The target is the desulfoferrodoxin ferrous iron-binding domain-containing protein from Candidatus Falkowbacteria.

Target sequence: MEPQKMKDIFNPNDLEKKHTPVIERLGGDKVLVRVGIIPHVMEEAHYIESIELYCNKALIEKKGLKSGMPAEAEFTVVELKEEDVLMARETCNLHGYWESI

Starting binder, the first reference: QNHLTQKERIRELILPQIEKADGEKDRLKRGDLYFRGFVVANWVRLSDLVEIIIRKMIDDGITEEDIREFAKDFGEEIFKLAMKYVKLLQ

The two are predicted to dock like this:
């Protein structure tokens, strides 16, 4: 299944703002992924099921989330380098599969 | 190039956005275009572009009230961050 992506990064719609993962390098080997630009709800009927982090197109880890948790996940990428290309994906139980810009 | 990092790809998109804003004659429309560039630049942590864009907004006389209106659809944290930069660069 192909992930959904924000179409115009300067004019996102509401669905895109809430579902597009945002990647933050925290320093060292630590990476935080939050969903989305505006925090996604984490309710029993509507929540982010999982967050995936890729480095140079290789999956680092897929972390499961449950309702009531923050819509985010922290990852450790061994020997993370400035030139490494990070990409994140998330699955929402209602709105499908989404990829970072 | 297919090997561009996220920062490099997004920089290539933000620069035309800044140029579009530079060409807009209506001050508030220009400010909104700059603000959207700031949001994306901040998102991918392009610090040099964040500062450039905030300085352009300051030079245009964009007020706190203007920034609050621009930030309406992006949330309070983005508003606070924009104001933090404005304070630091004034």
């Amino acid at each position: 299944m192909e992930p959904q992506k924000m179409k115009d990064i300067f004019n996102p719609n509401d669905l895109e703002k809430k579902h597009t993962p945002v990647i933050e390098r925290l320093g060292g080997d630590k990476v935080l992924v939050r969903v989305g630009i505006i925090p996604h709800v984490m309710e029993e009927a509507h929540y982010i099921e999982s967050i995936e982090l890729y480095c140079n197109k290789a999956l680092i880890e897929k972390k499961g989330l449950k309702s009531g948790m923050p819509a985010e996940a922290e990852f450790t990428v061994v020997e993370l380098k400035e030139e490494d290309v990070l990409m994140a994906r998330e699955t929402c139980n209602l709105h499908g599969y989404w990829e970072s810009i | 190039q297919n090997h561009l990092t996220q920062k490099e790809r997004i920089r290539e998109l933000i620069l035309p956005q800044i140029e579009k804003a530079d060409g807009e004659k209506d001050r508030l429309k220009r400010g909104d275009l700059y603000f959207r560039g700031f949001v994306v630049a901040n998102w991918v942590r392009l610090s040099d572009l964040v500062e450039i864009i905030i300085r352009k907004m300051i030079d245009d006389g964009i007020t706190e009230e203007d920034i609050r209106e621009f930030a309406k659809d992006f949330g309070e944290e983005i508003f606070k961050l924009a104001m933090k930069y404005v304070k630091l660069l004034q």

The structures and the effects of the mutations are all computed, the effects from scores of the modelled interface; none is measured by experiment.

## Mutant 1: Asp73 to Glu

Problem: Asp73 sits in the binder's helix 4. What does one extra carbon in this acidic side chain do to predicted binding?

Solution: The mutant is expected to be a stronger binder than the starting design. Asp73 makes a hydrogen bond to target Lys17 through its backbone. Glu73 keeps that bond and adds a salt bridge with Lys17, probably because the longer acid reaches the lysine's positive charge better. Glu73 joins the reference.

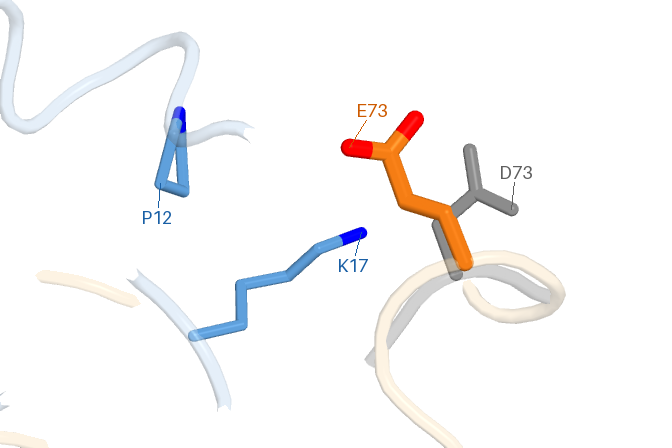
Asp73 to Glu in close-up, with the old side chain gray, the new one orange and target residues Pro12 and Lys17 blue. These views use one predicted model apiece and draw its polar contacts as dashes; some don't hold up in repeat predictions, and the text doesn't count them.

## Mutant 2: Asn2 to Ile and Phe74 to Ser

Problem: Asn2 lies in the binder's first loop and Phe74 in helix 4. How does the reference respond when the first becomes greasy and the second small and polar?

Solution: Predicted affinity falls a long way. Residue 2 has no steady target contact before or after. Phe74 packs against target Lys17, while Ser74 hardly reaches it, and the Glu73 salt bridge with Lys17 disappears too. The small serine probably leaves Lys17 poorly covered, though the two mutations are not separated. The reference is unchanged.

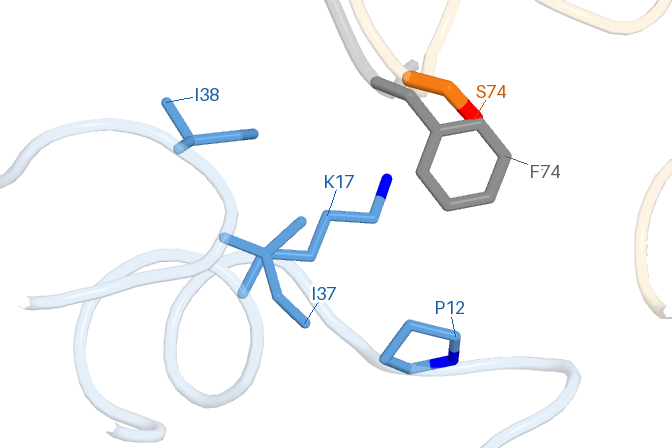
Phe74 to Ser in close-up, with target residues Pro12, Lys17, Ile37 and Ile38.

## Mutant 3: Leu15 to Glu

Problem: Leu15 is in the binder's helix 1. Can a charged side chain stand in for this nonpolar one?

Solution: The mutant scores far below the reference. Neither Leu15 nor Glu15 has a steady contact with the target, so the effect is indirect. Binder residues Thr5, Arg9 and Ile10 lose contacts with target Glu83, Ile101 and Ile9. A charge may disturb nonpolar surroundings within the binder, but the contacts do not show this. Leu15 stays.

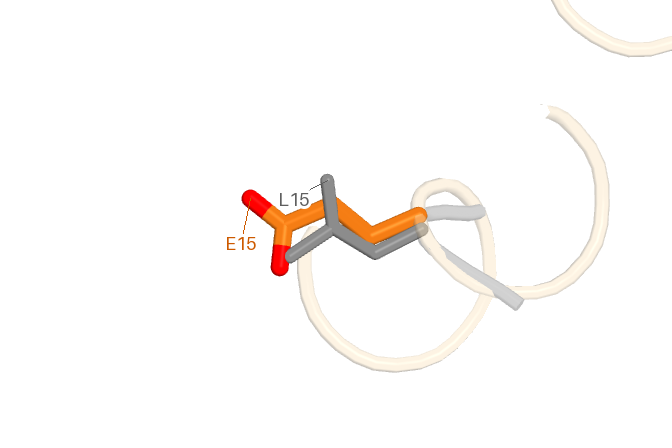
Leu15 to Glu in close-up, where no target residue is close enough to be drawn.

## Mutant 4: Phe74 to Leu

Problem: Leucine is nonpolar like phenylalanine but has no ring. Is that enough at position 74 in helix 4?

Solution: No, the mutation is predicted to diminish binding. Leu74 still packs on target Lys17, as Phe74 does, so the loss may come from the missing aromatic face beside a positive charge. Contacts from binder residues Thr5, Arg9 and Arg36 also drop out. Phe74 remains in the reference.

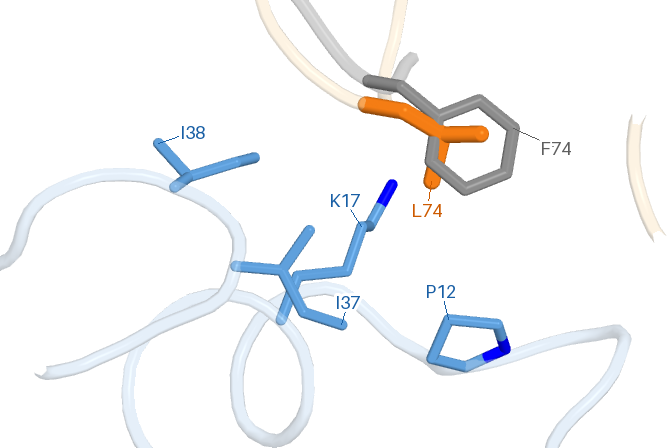
Phe74 to Leu in close-up, with target residues Pro12, Lys17, Ile37 and Ile38.

## Mutant 5: Thr5 to Arg

Problem: Thr5 belongs to the binder's first loop, and the target has acidic residues in this region. Does a positive charge here help?

Solution: The mutant is expected to be a weaker binder. Thr5 packs on target Glu83, but Arg5 finds no steady partner, so the opposite charge goes unused. Arg45 also loses its salt bridge with target Glu24, and Arg9 and Arg36 each lose a hydrogen bond. The larger side chain perhaps fits poorly. Thr5 is kept.

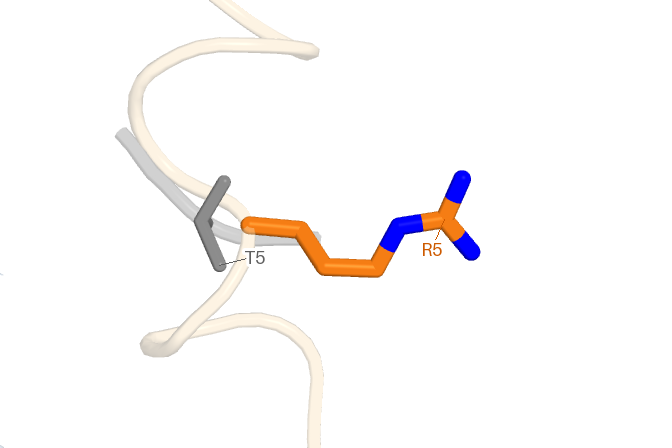
Thr5 to Arg in close-up, with the old binder laid onto the new pose and no target residue close enough to be drawn.

## Mutant 6: Phe74 to Ile

Problem: Isoleucine is another ringless, nonpolar choice for position 74. How does it compare with phenylalanine?

Solution: It scores far below the reference. Phe74 packs on target Lys17, whereas the model gives no reliable placement for Ile74, so its contacts cannot be compared. The result is at least consistent with a need for an aromatic ring here. Phe74 stays.

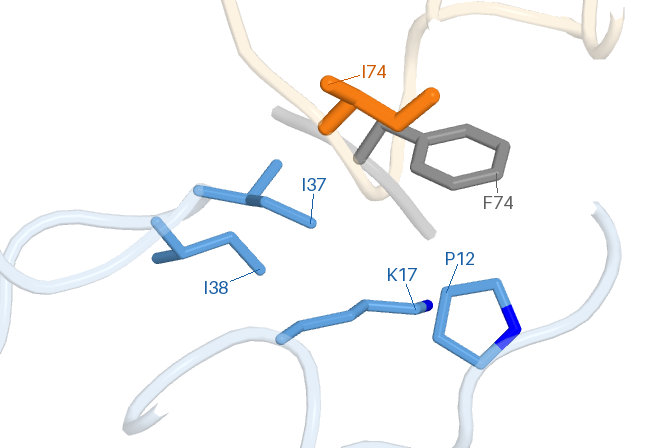
Phe74 to Ile in close-up, with target residues Pro12, Lys17, Ile37 and Ile38.

## Mutant 7: Leu4 to Phe

Problem: Leu4 sits in the binder's first loop. Does a larger, aromatic side chain find more to hold there?

Solution: Predicted affinity falls. Leu4 has only a marginal contact with target Val85, and Phe4 has no steady one. Arg9 loses its hydrogen bond to the backbone of target Ile101, and Ile10 its packing on target Ile9. The added bulk may be hard to accommodate. Leu4 remains.

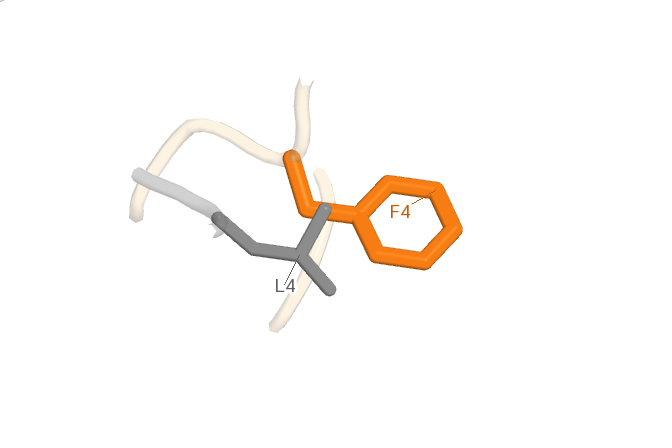
Leu4 to Phe in close-up, where no target residue is close enough to be drawn.

## Mutant 8: Arg36 to Thr and Phe74 to Gln

Problem: Arg36 is in helix 2 and Phe74 in helix 4. What if one loses its charge and the other its ring?

Solution: The pair is predicted to diminish binding severely. Arg36 packs on target Phe10 and hydrogen-bonds to its backbone and to target Asn11; Thr36 keeps only the packing. Gln74 barely meets target Lys17, which Phe74 covers. Both changes plausibly hurt, since threonine is short and glutamine is not aromatic, but their shares are unknown. Neither is carried forward.

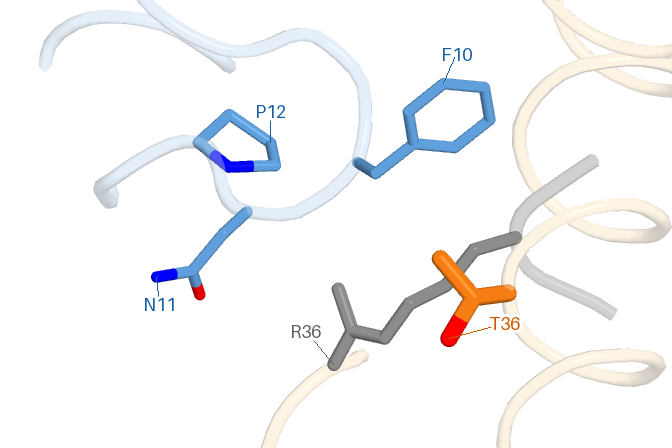
Arg36 to Thr in close-up, with target residues Phe10, Asn11 and Pro12.

## Mutant 9: Gln1 to Asn and Arg45 to Pro

Problem: Both residues are in binder loops. How does the reference fare with a shorter amide at position 1 and an uncharged, rigid proline at 45?

Solution: The double mutant is expected to be a far weaker binder. Arg45 forms a salt bridge with target Glu24, despite having the like-charged target Arg34 nearby; Pro45 has no steady contact. Gln1 has only a slight contact with target Lys57, which Asn1 loses. The missing charge at 45 is a likely contributor, but the pair is not separated. The reference keeps Gln1 and Arg45.

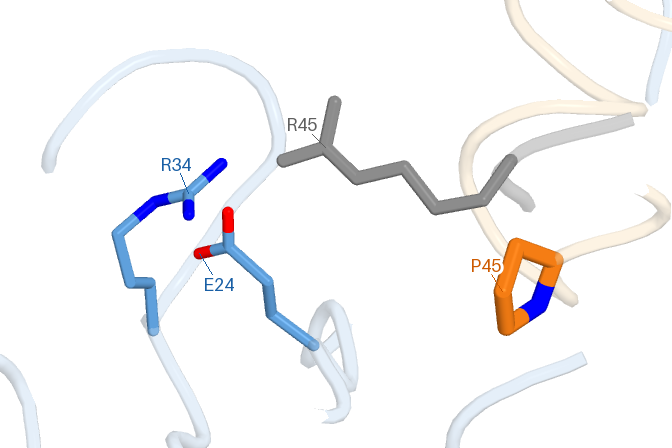
Arg45 to Pro in close-up, with target residues Glu24 and Arg34.

## Mutant 10: Glu73 to Arg

Problem: What follows when the acid at position 73 in helix 4 becomes a base?

Solution: Predicted affinity falls sharply. The backbone hydrogen bond to target Lys17 survives, and Arg73 gains one to target Asn11, but the salt bridge with Lys17 is gone, as is Phe74's packing on that lysine. Two positive charges probably repel each other here. Glu73 stays.

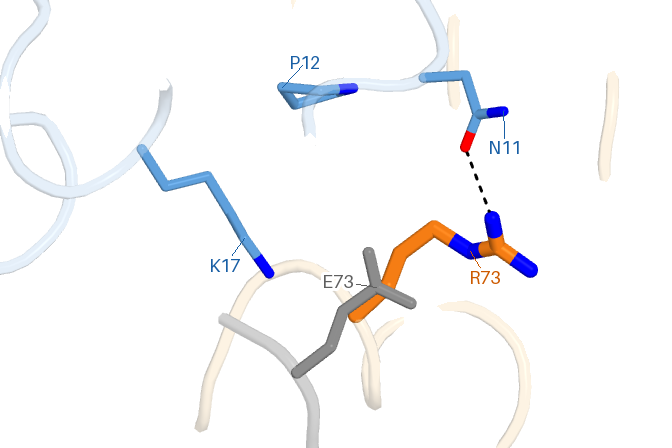
Glu73 to Arg in close-up, with target residues Asn11, Pro12 and Lys17.

## Mutant 11: Arg36 to Ser

Problem: With position 36 in helix 2 changed alone, can a small polar side chain do arginine's work?

Solution: The mutant scores far below the reference. Arg36 packs on target Phe10 and hydrogen-bonds to its backbone and to target Asn11. The placement of Ser36 is too uncertain to read, but serine is probably too small to replace all of this. Arg36 is retained.

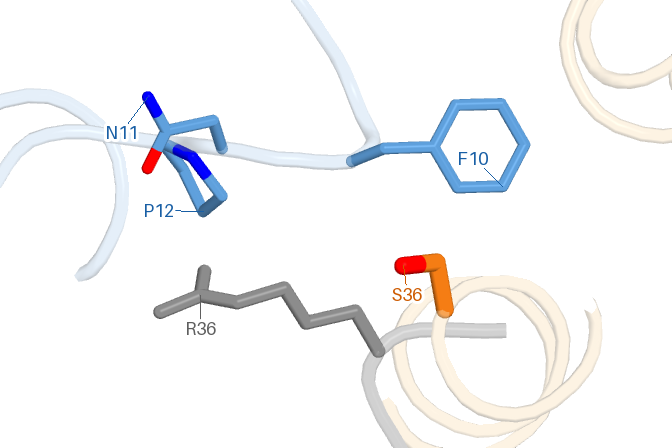
Arg36 to Ser in close-up, with target residues Phe10, Asn11 and Pro12.

## Mutant 12: Ile58 to Leu and Arg68 to Lys

Problem: These two conservative mutations fall in helices 3 and 4. Do they matter to the interface?

Solution: The double mutant is expected to be a weaker binder. Neither position has a steady target contact before or after. Arg9 loses its hydrogen bond to the backbone of target Ile101, and Ile10 its packing on target Ile9, but the contacts do not explain why. Ile58 and Arg68 stay.

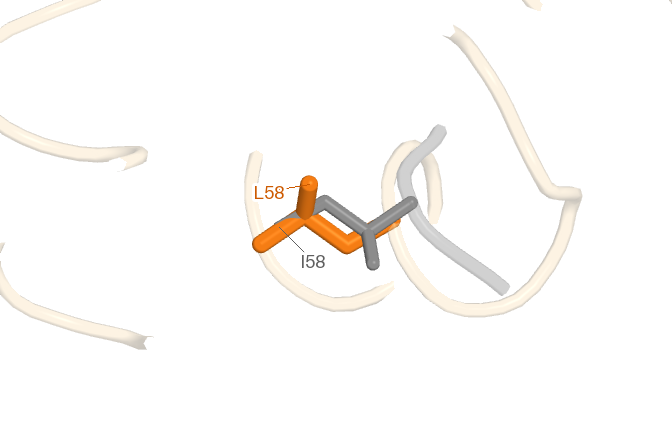
Ile58 to Leu in close-up, where no target residue is close enough to be drawn.

## Mutant 13: Arg45 to Glu

Problem: Arg45's loop lies near both acidic and basic target residues. Which way does reversing its charge tip the balance?

Solution: It is predicted to diminish binding. Arg45's salt bridge with target Glu24 is replaced by faint contacts with target Glu24 and Arg25. An acid facing Glu24 probably trades attraction for repulsion. Contacts from Thr5 and Arg9 are lost as well. Arg45 remains.

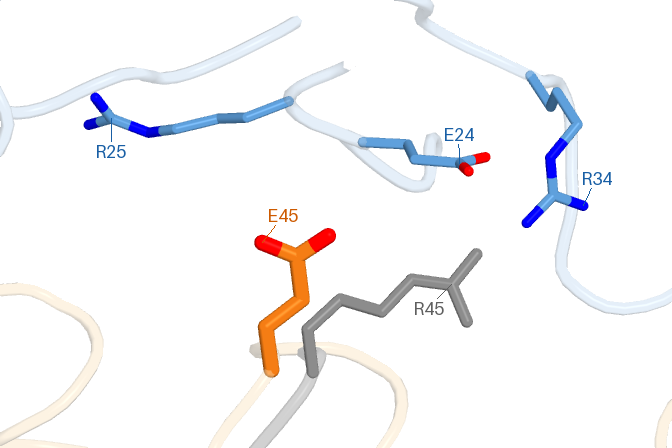
Arg45 to Glu in close-up, with target residues Glu24, Arg25 and Arg34.

## Mutant 14: Asn2 to Trp and Arg36 to Val

Problem: Here the first loop gains a large aromatic residue, while helix 2 exchanges a charged side chain for a nonpolar one. What is the combined effect?

Solution: Predicted affinity falls by a wide margin. Neither new side chain is placed reliably. Asn2 has no steady contact to lose, but Arg36 has its packing on target Phe10 and its hydrogen bonds to Phe10's backbone and Asn11. Valine cannot form such side-chain hydrogen bonds, a probable part of the loss. Both original residues stay.

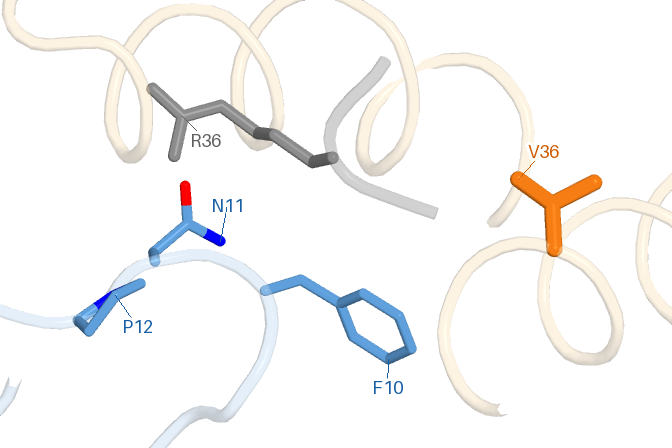
Arg36 to Val in close-up, with the variant laid onto the earlier design's pose and target residues Phe10, Asn11 and Pro12.

## Mutant 15: Leu13 to Ala and Gln17 to Trp

Problem: Both residues are in helix 1. Can bulk added at position 17 make up for bulk removed at 13?

Solution: The pair scores below the reference. Leu13 packs on target Ile9 and Phe10, but Ala13 reaches only Phe10. Trp17 packs on Phe10, just as Gln17 does. The smaller alanine probably gives up nonpolar contact, though the mutations are not tested apart. Leu13 and Gln17 are kept.

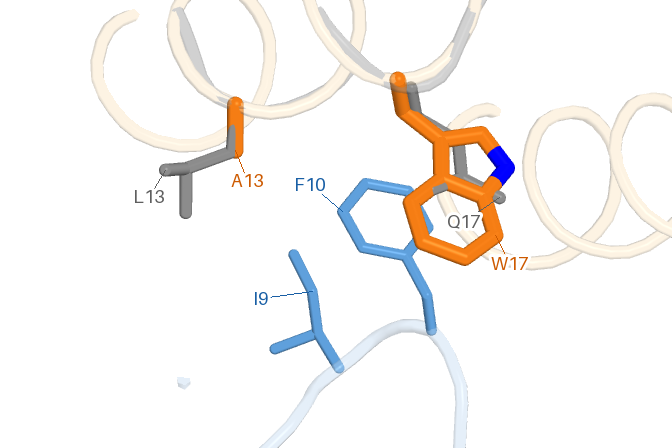
Leu13 to Ala and Gln17 to Trp in close-up, with target residues Ile9 and Phe10.

## Mutant 16: Asn2 to Tyr

Problem: What does an aromatic residue with a hydroxyl group do at position 2 when it is the only mutation?

Solution: The mutant is expected to be a weaker binder. Tyr2 has no steady target contact, and neither does Asn2. The recorded change lies elsewhere: Arg36 loses its hydrogen bond to target Asn11. How the two are linked is unclear. Asn2 stays.

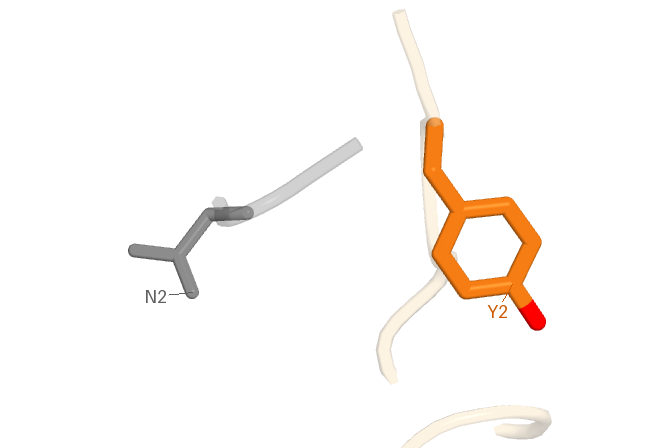
Asn2 to Tyr in close-up, with the old binder laid onto the new pose and no target residue close enough to be drawn.

## Mutant 17: Gln6 to Glu and Phe74 to Tyr

Problem: Helix 1 gains an acid at position 6, and the ring at position 74 in helix 4 gains a hydroxyl. Where does this leave the reference?

Solution: The pair is predicted to boost binding strongly. Gln6 hydrogen-bonds to the backbone of target Ile101; Glu6 instead forms a salt bridge with target Arg25, packs on target Leu86 and hydrogen-bonds to its backbone. Tyr74 still packs on target Lys17. The new charge pairing probably helps, but the shares of the two mutations are unknown. Both enter the reference.

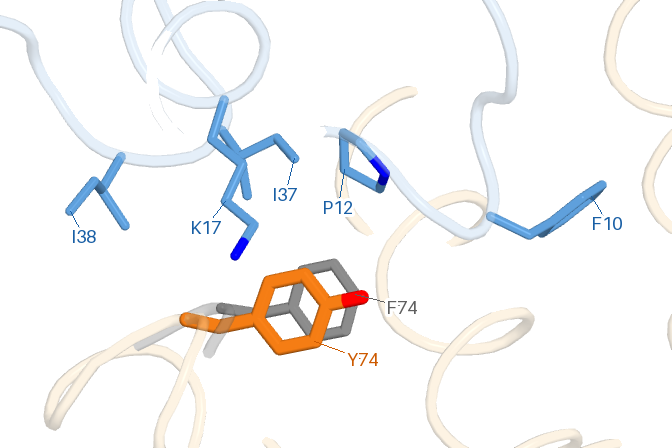
Phe74 to Tyr in close-up, with target residues Phe10, Pro12, Lys17, Ile37 and Ile38.

## Mutant 18: Gly37 to Ala

Problem: Gly37 is in helix 2. What is the effect of adding a single methyl group?

Solution: Predicted affinity rises. Ala37 brushes target Phe10 only lightly, as Gly37 does, so the contact at this position explains little. Elsewhere, Glu6 gains packing on target Ile23. The methyl group is evidently small enough to be tolerated in the model. Ala37 joins the reference.

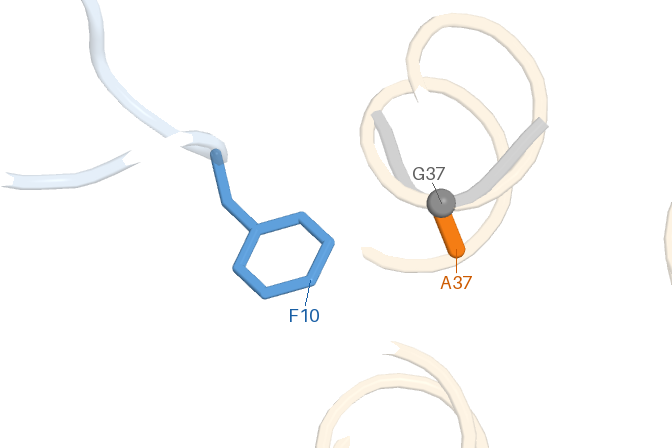
Gly37 to Ala in close-up, with target residue Phe10.

## The best design

The last reference is the best design overall, predicted to bind far more strongly than the start. It carries Gln6 to Glu, Gly37 to Ala, Asp73 to Glu and Phe74 to Tyr.

Final binder sequence: QNHLTEKERIRELILPQIEKADGEKDRLKRGDLYFRAFVVANWVRLSDLVEIIIRKMIDDGITEEDIREFAKEYGEEIFKLAMKYVKLLQ

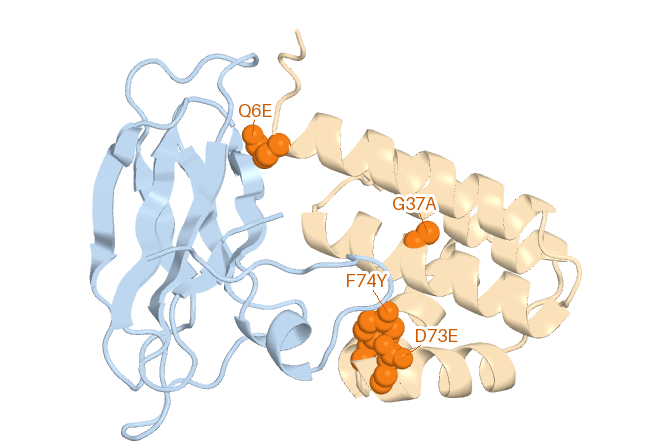
The whole final complex, with the target pale blue, the binder pale orange and the side chains that differ from the start shown as orange spheres.

## What this target wants

Problem: Which binder positions carry the interface, and what does each need?

Solution: The predictions favor an acid at position 73, with glutamate above aspartate and arginine far below, to pair with target Lys17. Beside it, position 74 favors an aromatic ring: leucine and isoleucine score lower on their own, and serine and glutamine do so in pairs. Tyrosine appears in a much stronger pair, but its own share is unknown.

Position 36 favors arginine, which serves target Phe10 and Asn11; serine alone scores far lower. Position 45 favors a positive charge facing target Glu24. Glutamate at position 6 looks promising opposite target Arg25, though it is tested only alongside Tyr74. Leu13 probably supplies useful nonpolar bulk against target Ile9 and Phe10. Trp43 touches several target residues, including Val22, Ile37 and Ile101, but is never mutated.

What to avoid is a base near Lys17, an acid near Glu24, and short side chains where Arg36 works. Bulk in the first loop is also disfavored at positions 4 and 5, and a charge at position 15 is costly even without touching the target.